User: The target is a FeoA family protein: MSLSEVPVGFFATIKSVHNSPAGARLISLGFIPGASVKVVRAAPLGDPRVYNIMDKLITLRNDDANLIEVLLQDNLINLSNAPRGIYSVVNVIGGRFFKDKMAQIGVENGSIVEVIKPFLIKTNKGTFQVGRGMSGRIILRRIEE

The starting antibody Fv has a heavy chain (HC) and a light chain (LC), each numbered sequentially: VH: QVQLQESGPGLVKPSETLSLTCTVSGFSGSNYADHWVRQAPGKGLEWLGVIYSDGTINYNTPFTSRLTISVDTSKNQFSLKLSSVTAADTAVYYCARSLGESIGHWGQGTLVTVSS VL: EIVLTQSPDFQSVTPKEKVTITCRASQSIQYRLHWYQQKPDQSPKLLIKHVFILNSGIPSRFSGSGSGTDFTLTINSLEAEDAATYYCQQYGGNLRTFGQGTKLEIK

The predicted pose of the binder on its target:
């Protein structure tokens, strides 16, 4: 997943940075493979965002953050990137309307989700398709493969 | 296919230590845990404890003073030692492996009788 | 300690009938419950995991439901091979516990 997709308040580990002049600048700022980064806050419209990397606060536009590939820490993954397996829901990121919509299909904090194939999930309420946009806002922890 | 097999003495004298070994074959990846479960004759299942692949161990409360679970990764084995046994410890002992949180792989069980 | 209480302890059943077994937890365990089947002189077999997810190779006549403290195993059309003892098992904390078991016999 790209760094811009990491929710505010979450930690991620840097996997790679795009090979480009912009990527080289990001590496010089401390965005290097293996480093831990926290998303500290976002501007009201979600761009730019402030990151803590190497104990420094760095502001990036989402276009620059998109050059950085990461994994969420603590075995977390969003539904849009989740391979087939069984997961617990850690967080549903959105307003009350979105949270209520996800709860209607059995997706809420602490619930169990089986990912059958990309964008197809099974919950205690049945089997549902969840589109890419909504899937990106559902944070999971793998329980079983 | 993961397979588990219990081995050890079927008869143990009171006050001695019950010792069992479970040999595990087949691939489980890195996210697994190994369990001991027992069943007294005509009774239900009783969970004894678990050792995770990261070395974390949890014992069921009644057994914390008598039970030791250990692992020998070089032999793909894990072991049970239950000290100070009595007739109440007579049971079929199962070793098992969970992948994630569900215990899906079980040994065939071995009866251990505690008798003079 | 989380205690699981099953009901009934024993049930005599006729083939093709619907059978329901319940499991009650002494405190909320959300969805952290599994069901096992054990036939005489055999090891336990994982039947349903995480309340509602069928284990690989388990027939679709088996289903599970519930959350929190109240859980149900259902066999929609009982077959003779389903005569066994059924156990629920929780993993709501660091310890595991089993229910006392429910024995099903064929009438």
């Amino acid at each position: 997943m790209s760094l811009s997709e990491v929710p505010v308040g979450f930690f991620a580990t840097i996997k790679s940075v795009h090979n480009s002049p912009a990527g080289a600048r990001l590496i010089s700022l401390g965005f290097i493979p293996g480093a831990s980064v926290k998303v500290v806050r976002a501007a009201p419209l979600g761009d730019p965002r402030v990151y803590n990397i190497m104990d420094k606060l760095i502001t990036l536009r989402n276009d620059d953050a998109n050059l950085i590939e990461v994994l969420l820490q603590d075995n977390l993954i969003n539904l849009s990137n989740a391979p087939r397996g069984i997961y617990s829901v850690v967080n549903v990121i959105g307003g009350r309307f979105f949270k209520d919509k996800m709860a209607q299909i059995g997706v809420e904090n602490g619930s169990i989700v089986e990912v059958i194939k990309p964008f197809l999930i099974k919950t205690n309420k049945g089997t549902f398709q969840v589109g890419r946009g909504m899937s990106g806002r559902i944070i999971l922890r793998r329980i079983e493969e | 296919q993961v397979q588990l097999q219990e081995s050890g003495p079927g008869l143990v004298k009171p006050s001695e230590t019950l010792s069992l070994t479970c040999t595990v074959s087949g691939f489980s990846g890195s996210n697994y845990a190994d369990h001991w479960v027992r069943q007294a004759p005509g009774k239900g299942l009783e969970w004894l404890g678990v050792i995770y692949s990261d070395g974390t161990i949890n014992y069921n409360t009644p057994f914390t003073s008598r039970l030791t679970i250990s692992v020998d990764t070089s032999k793909n084995q894990f072991s049970l030692k239950l000290s100070s046994v009595t007739a109440a410890d007579t049971a079929v002992y199962y070793c098992a492996r969970s992948l994630g949180e569900s215990i899906g792989h079980w040994g065939q069980g071995t009866l251990v009788t505690v008798s003079s | 300690e989380i205690v699981l209480t099953q009901s009934p302890d024993f049930q005599s059943v006729t083939p093709k009938e619907k059978v329901t077994i319940t499991c009650r937890a002494s405190q909320s365990i959300q969805y952290r419950l599994h069901w096992y089947q054990q036939k005489p002189d055999q090891s336990p077999k994982l039947l349903i995991k995480h309340v509602f997810i069928l284990n690989s190779g388990i027939p679709s006549r088996f289903s599970g439901s519930g959350s929190g403290t109240d859980f149900t195993l259902t066999i929609n059309s009982l077959e003779a091979e389903d005569a066994a003892t059924y156990y629920c098992q929780q993993y709501g904390g660091n310890l595991r516990t089993f229910g006392q078991g429910t024995k099903l016999e064929i009438k």

Reply: All structures and binding effects here come from computed models of the complex, not from measurements.

User: What happens with HC Leu99Tyr and LC Phe52Ile?

Reply: HC Leu99, in CDR-H3, grazes target Glu144, while LC Phe52, in CDR-L2, lies against target Ile112, Lys122, Thr123 and Asn124. The mutant scores far below its parent, the starting design. It has no reliable placement on the target, so neither mutation can be singled out.

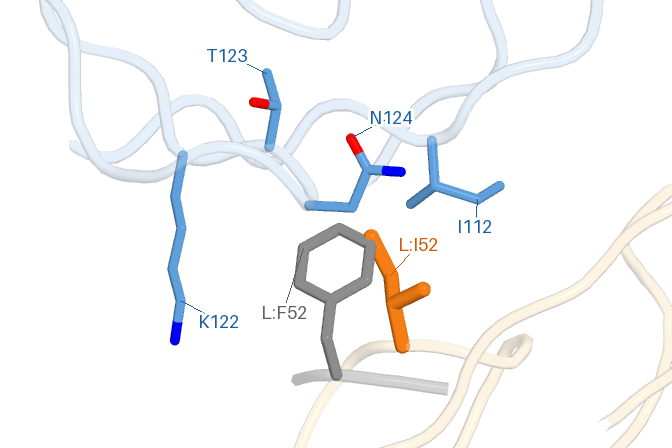
LC Phe52Ile, with the old side chain gray, the new one orange, and target Ile112, Lys122, Thr123 and Asn124 blue. Throughout, dashed lines are the polar contacts of just the one model drawn; the text follows the consensus of the predictions, so the two can differ.

User: And HC Ser102Lys with LC Phe52Met?

Reply: HC Ser102, in CDR-H3, hydrogen-bonds to target Glu144, and LC Phe52 covers the patch around target Ile112. Computed binding goes down sharply. No dependable complex emerges; losing the hydroxyl, the flat ring or both could be responsible.

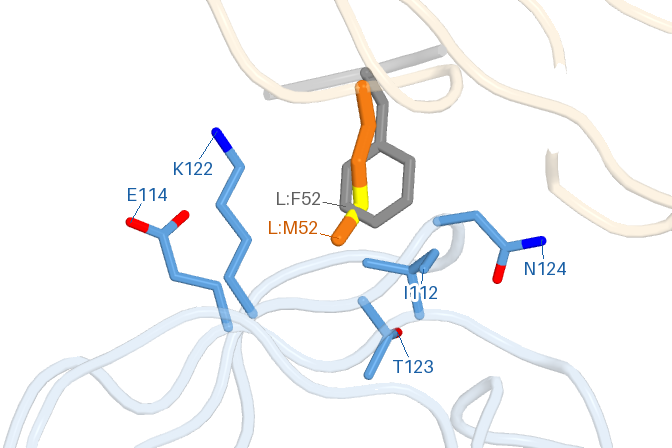
LC Phe52Met beside target Ile112, Glu114, Lys122, Thr123 and Asn124.

User: What about HC Leu99Asn with LC Phe52Leu?

Reply: HC Leu99 brushes target Glu144, and LC Phe52 meets target Ile112 and Lys122 through Asn124. This mutant ranks far lower than the parent. Its position is uncertain, but hydrophobicity alone may not substitute for the aromatic ring.

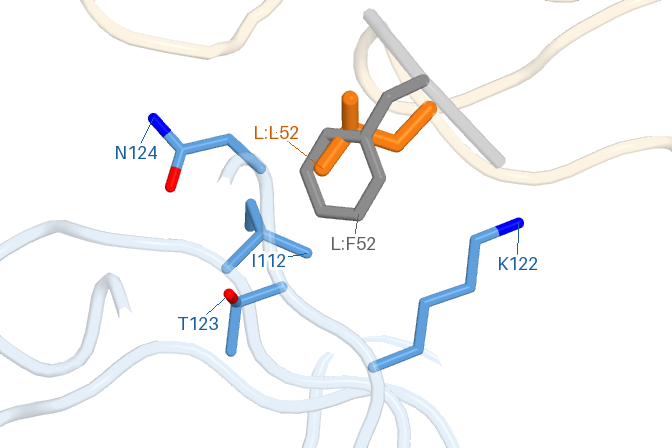
LC Phe52Leu with target Ile112, Lys122, Thr123 and Asn124.

User: How do HC Ala33Gly and HC Leu99Arg fare?

Reply: HC Ala33, in CDR-H1, has no lasting target contact, and HC Leu99 only skims target Glu144. The pair is predicted to be helpful, and this mutant becomes the parent. Neither new residue adds contact, and LC His50 loses its packing against target Glu144, so contacts do not explain the gain. Arginine might be attracted to the target's acidic tail, but its effect is not isolated.

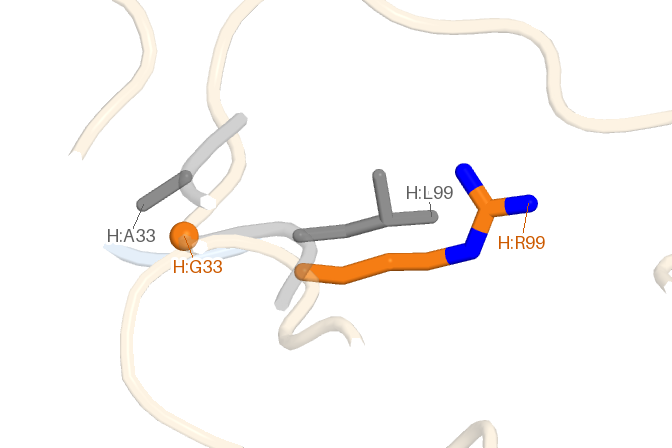
HC Leu99Arg and HC Ala33Gly, with no target residue near enough to draw.

User: What do LC Arg32His and LC His50Leu do?

Reply: LC Arg32, in CDR-L1, hydrogen-bonds to the backbone of target Gly110. LC His50, in CDR-L2, rests on target Ile86 and Ile112 and hydrogen-bonds to target Glu144. Predicted affinity falls steeply. The modelled docking is unreliable, perhaps because histidine lacks arginine's reach and leucine's side chain cannot hydrogen-bond.

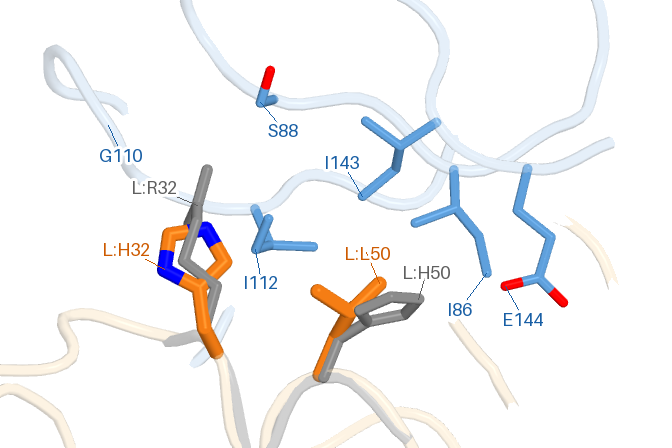
LC His50Leu and LC Arg32His overlaid on the parent's pose, with target Ile86, Gly110, Ile112 and Glu144.

User: And HC Gly100Tyr with LC Gly93Ser?

Reply: HC Gly100, in CDR-H3, just reaches target Ile143; LC Gly93, in CDR-L3, makes no consistent contact. The mutant scores below the parent. HC Tyr100 packs against target Ile143 and Glu144, as LC His50 now does, and hydrogen-bonds to target Glu145, while LC Ser93 stays unengaged. The added contacts do not explain the decline, though replacing either glycine could strain its loop.

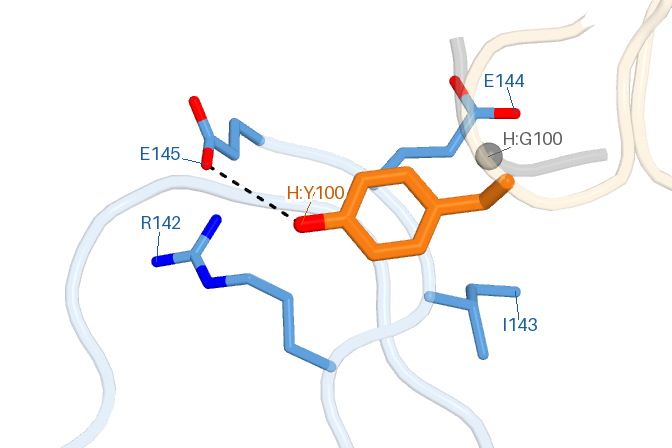
HC Gly100Tyr beside target Arg142, Ile143, Glu144 and Glu145.

User: What about LC Phe52His with LC Tyr91Leu?

Reply: LC Phe52 occupies its usual patch, with a backbone hydrogen bond to target Lys122 in this parent. LC Tyr91, in CDR-L3, has no stable target contact. The pair is predicted to be very harmful. No trustworthy arrangement results; histidine may be too polar for the patch, or the tyrosine may support the antibody's own loops.

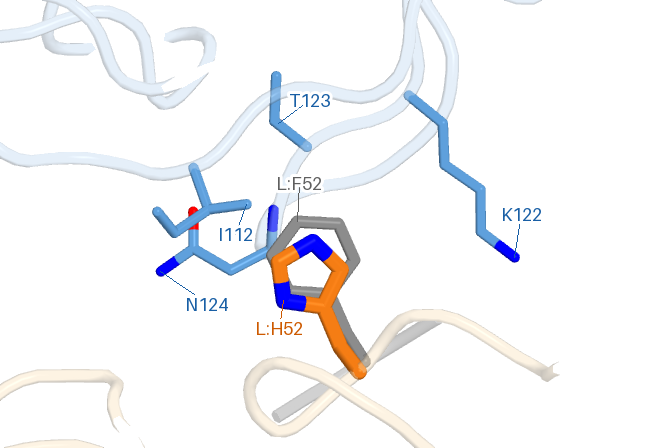
LC Phe52His with target Ile112, Lys122, Thr123 and Asn124.

User: What does HC Glu101Lys do?

Reply: HC Glu101, in CDR-H3, has no regular partner on the target. Computed binding is about unchanged, and the parent stays. Lysine finds no partner either, which probably explains why reversing the charge matters little here.

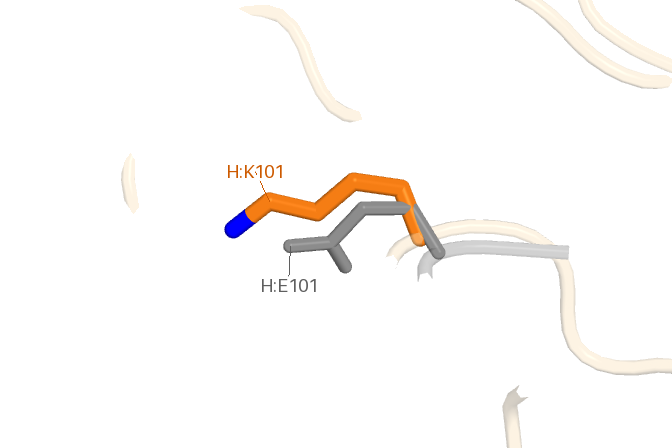
HC Glu101Lys, with no target residue close enough to show.

User: And HC Gly100Gln?

Reply: HC Gly100 lightly touches target Ile143. The mutant ranks lower than the parent. Glutamine packs against target Glu144 and hydrogen-bonds to its backbone, but, as with tyrosine, new contacts may not repay the loss of glycine's flexibility.

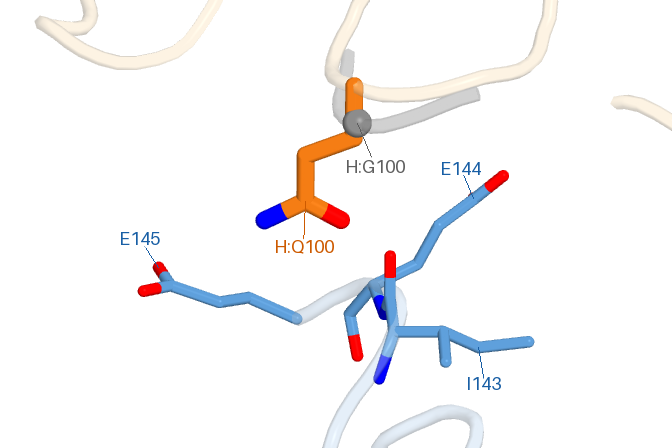
HC Gly100Gln near target Ile143, Glu144 and Glu145.

User: How about HC Ser102Ala with LC Phe52Met?

Reply: HC Ser102 hydrogen-bonds to target Glu144, and LC Phe52 sits on target Ile112 and Lys122 through Asn124. Predicted affinity falls a long way. The binding geometry is unresolved. Every mutant lacking this phenylalanine has fared similarly, which implicates the ring, although it never changes alone.

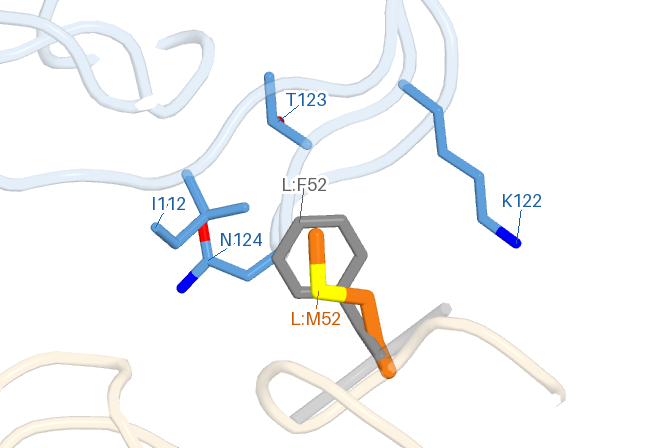
LC Phe52Met beside target Ile112, Lys122, Thr123 and Asn124.

User: What happens with LC Arg32Leu?

Reply: LC Arg32 donates a hydrogen bond to the backbone of target Gly110. Computed binding goes down. Leucine keeps no steady contact, suggesting that this spot needs a long side chain with a polar tip.

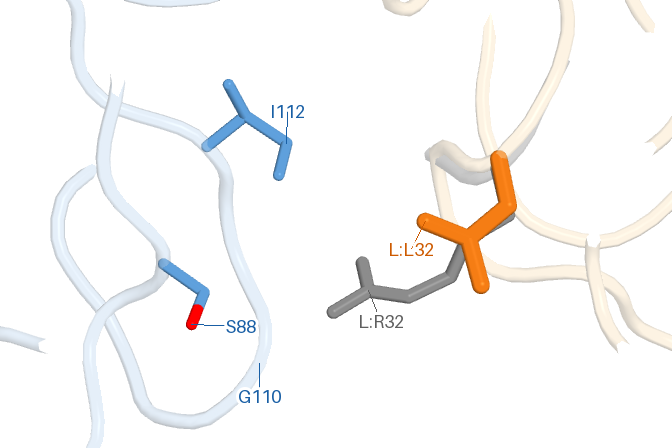
LC Arg32Leu with target Ser88, Gly110 and Ile112.

User: And HC Gly100Gln with LC Tyr31Gln?

Reply: HC Gly100 grazes target Ile143. LC Tyr31, in CDR-L1, lies against target Ser111, Ile112 and Asn124, hydrogen-bonding to the last. This mutant scores above the parent and replaces it. LC Gln31 still packs against target Ser111 and Asn124 and now hydrogen-bonds to the backbone of target Ile112, while HC Gln100 bonds to that of target Glu144. Since HC Gly100Gln alone ranks lower, the LC mutation appears to make the difference, plausibly because its amide suits the exposed strand backbone.

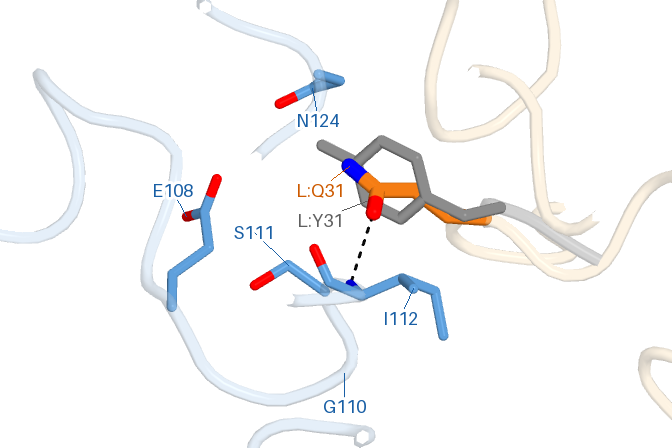
LC Tyr31Gln beside target Gly110, Ser111, Ile112 and Asn124.

User: What about LC Gln31Ile with LC Arg32Leu?

Reply: LC Gln31 and Arg32 hydrogen-bond to the target backbone at Ile112 and Gly110, respectively. The mutant ranks far lower. It cannot be placed with confidence, probably because neither hydrophobic side chain can supply those bonds.

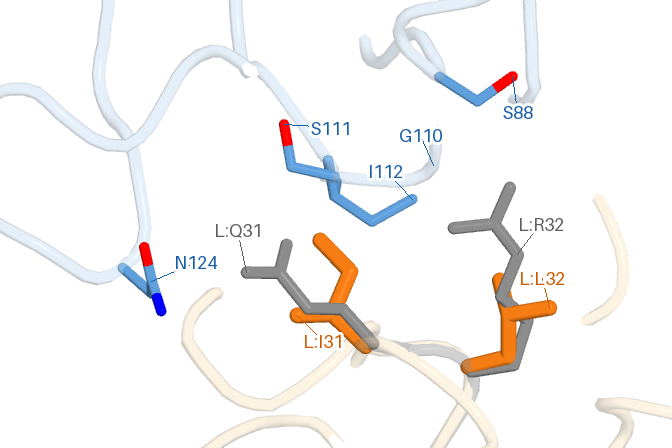
LC Gln31Ile and LC Arg32Leu overlaid on the parent's pose, with target Gly110, Ser111, Ile112 and Asn124.

User: And LC Gln31Ser?

Reply: LC Gln31 touches target Ser111 and Asn124 and bonds to the backbone of target Ile112. The mutation is predicted to be harmful. Serine only brushes target Ile112, and LC Gln30 loses its packing against target Gly110. Although polar, serine seems too short.

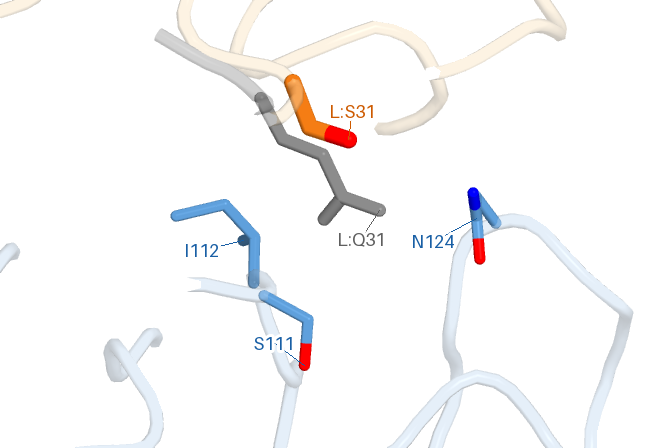
LC Gln31Ser with target Ser111, Ile112 and Asn124.

User: What does HC Glu101Lys do in this parent?

Reply: HC Glu101 still lacks a steady target contact. Predicted affinity rises, and the mutation is kept. Lysine lies along target Ile143, Glu144 and Glu145, with a backbone hydrogen bond to the last. Target Glu145 also gains packing from HC Tyr52 and hydrogen bonds from HC Ser98 and Gln100. Meanwhile, target Glu144 loses its hydrogen bond with HC Ser102 and its salt bridge and packing with LC Lys49. Positive charge suits this acidic tail, but the earlier neutral result suggests that the benefit depends on HC Gln100, LC Gln31 or both.

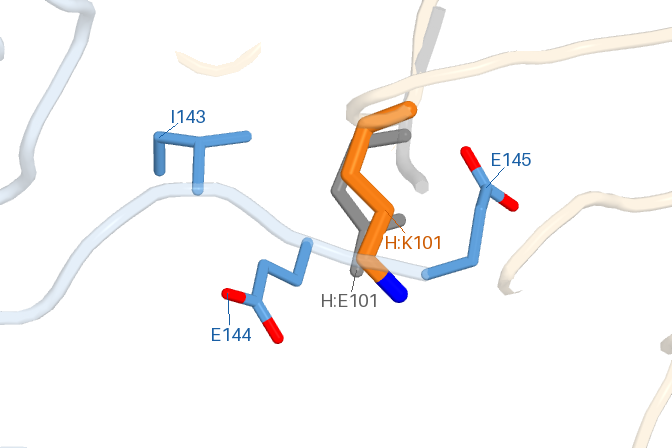
HC Glu101Lys beside target Ile143, Glu144 and Glu145.

User: Which design ranks highest overall?

Reply: It carries HC Ala33Gly, Leu99Arg, Gly100Gln and Glu101Lys, plus LC Tyr31Gln. It scores far above the start, with moderate confidence in its predicted interface: VH: QVQLQESGPGLVKPSETLSLTCTVSGFSGSNYGDHWVRQAPGKGLEWLGVIYSDGTINYNTPFTSRLTISVDTSKNQFSLKLSSVTAADTAVYYCARSRQKSIGHWGQGTLVTVSS VL: EIVLTQSPDFQSVTPKEKVTITCRASQSIQQRLHWYQQKPDQSPKLLIKHVFILNSGIPSRFSGSGSGTDFTLTINSLEAEDAATYYCQQYGGNLRTFGQGTKLEIK

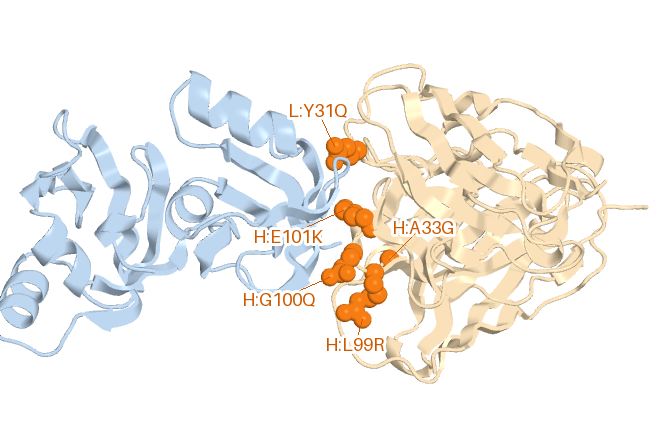
The whole final complex, with the target pale blue, the binder pale orange and the side chains that differ from the start as orange spheres.

User: What does this target want from a binder?

Reply: Along the target's strands, the predictions favor long hydrogen-bond donors, LC Gln31 and Arg32, that reach the backbone of target Ile112 and Gly110. Beside them, LC Phe52 covers target Ile112 and Lys122 through Asn124, while LC His50 and Ile53 pack around target Ile86. At the target's acidic tail, they favor a polar, positively charged CDR-H3, with HC Lys101 helping once both new glutamines are present.

They disfavor shortening LC Gln31, making LC Gln31 and Arg32 hydrophobic, and enlarging HC Gly100 on its own. Replacing LC Phe52 or His50 also looks risky, though that evidence comes only from paired mutations.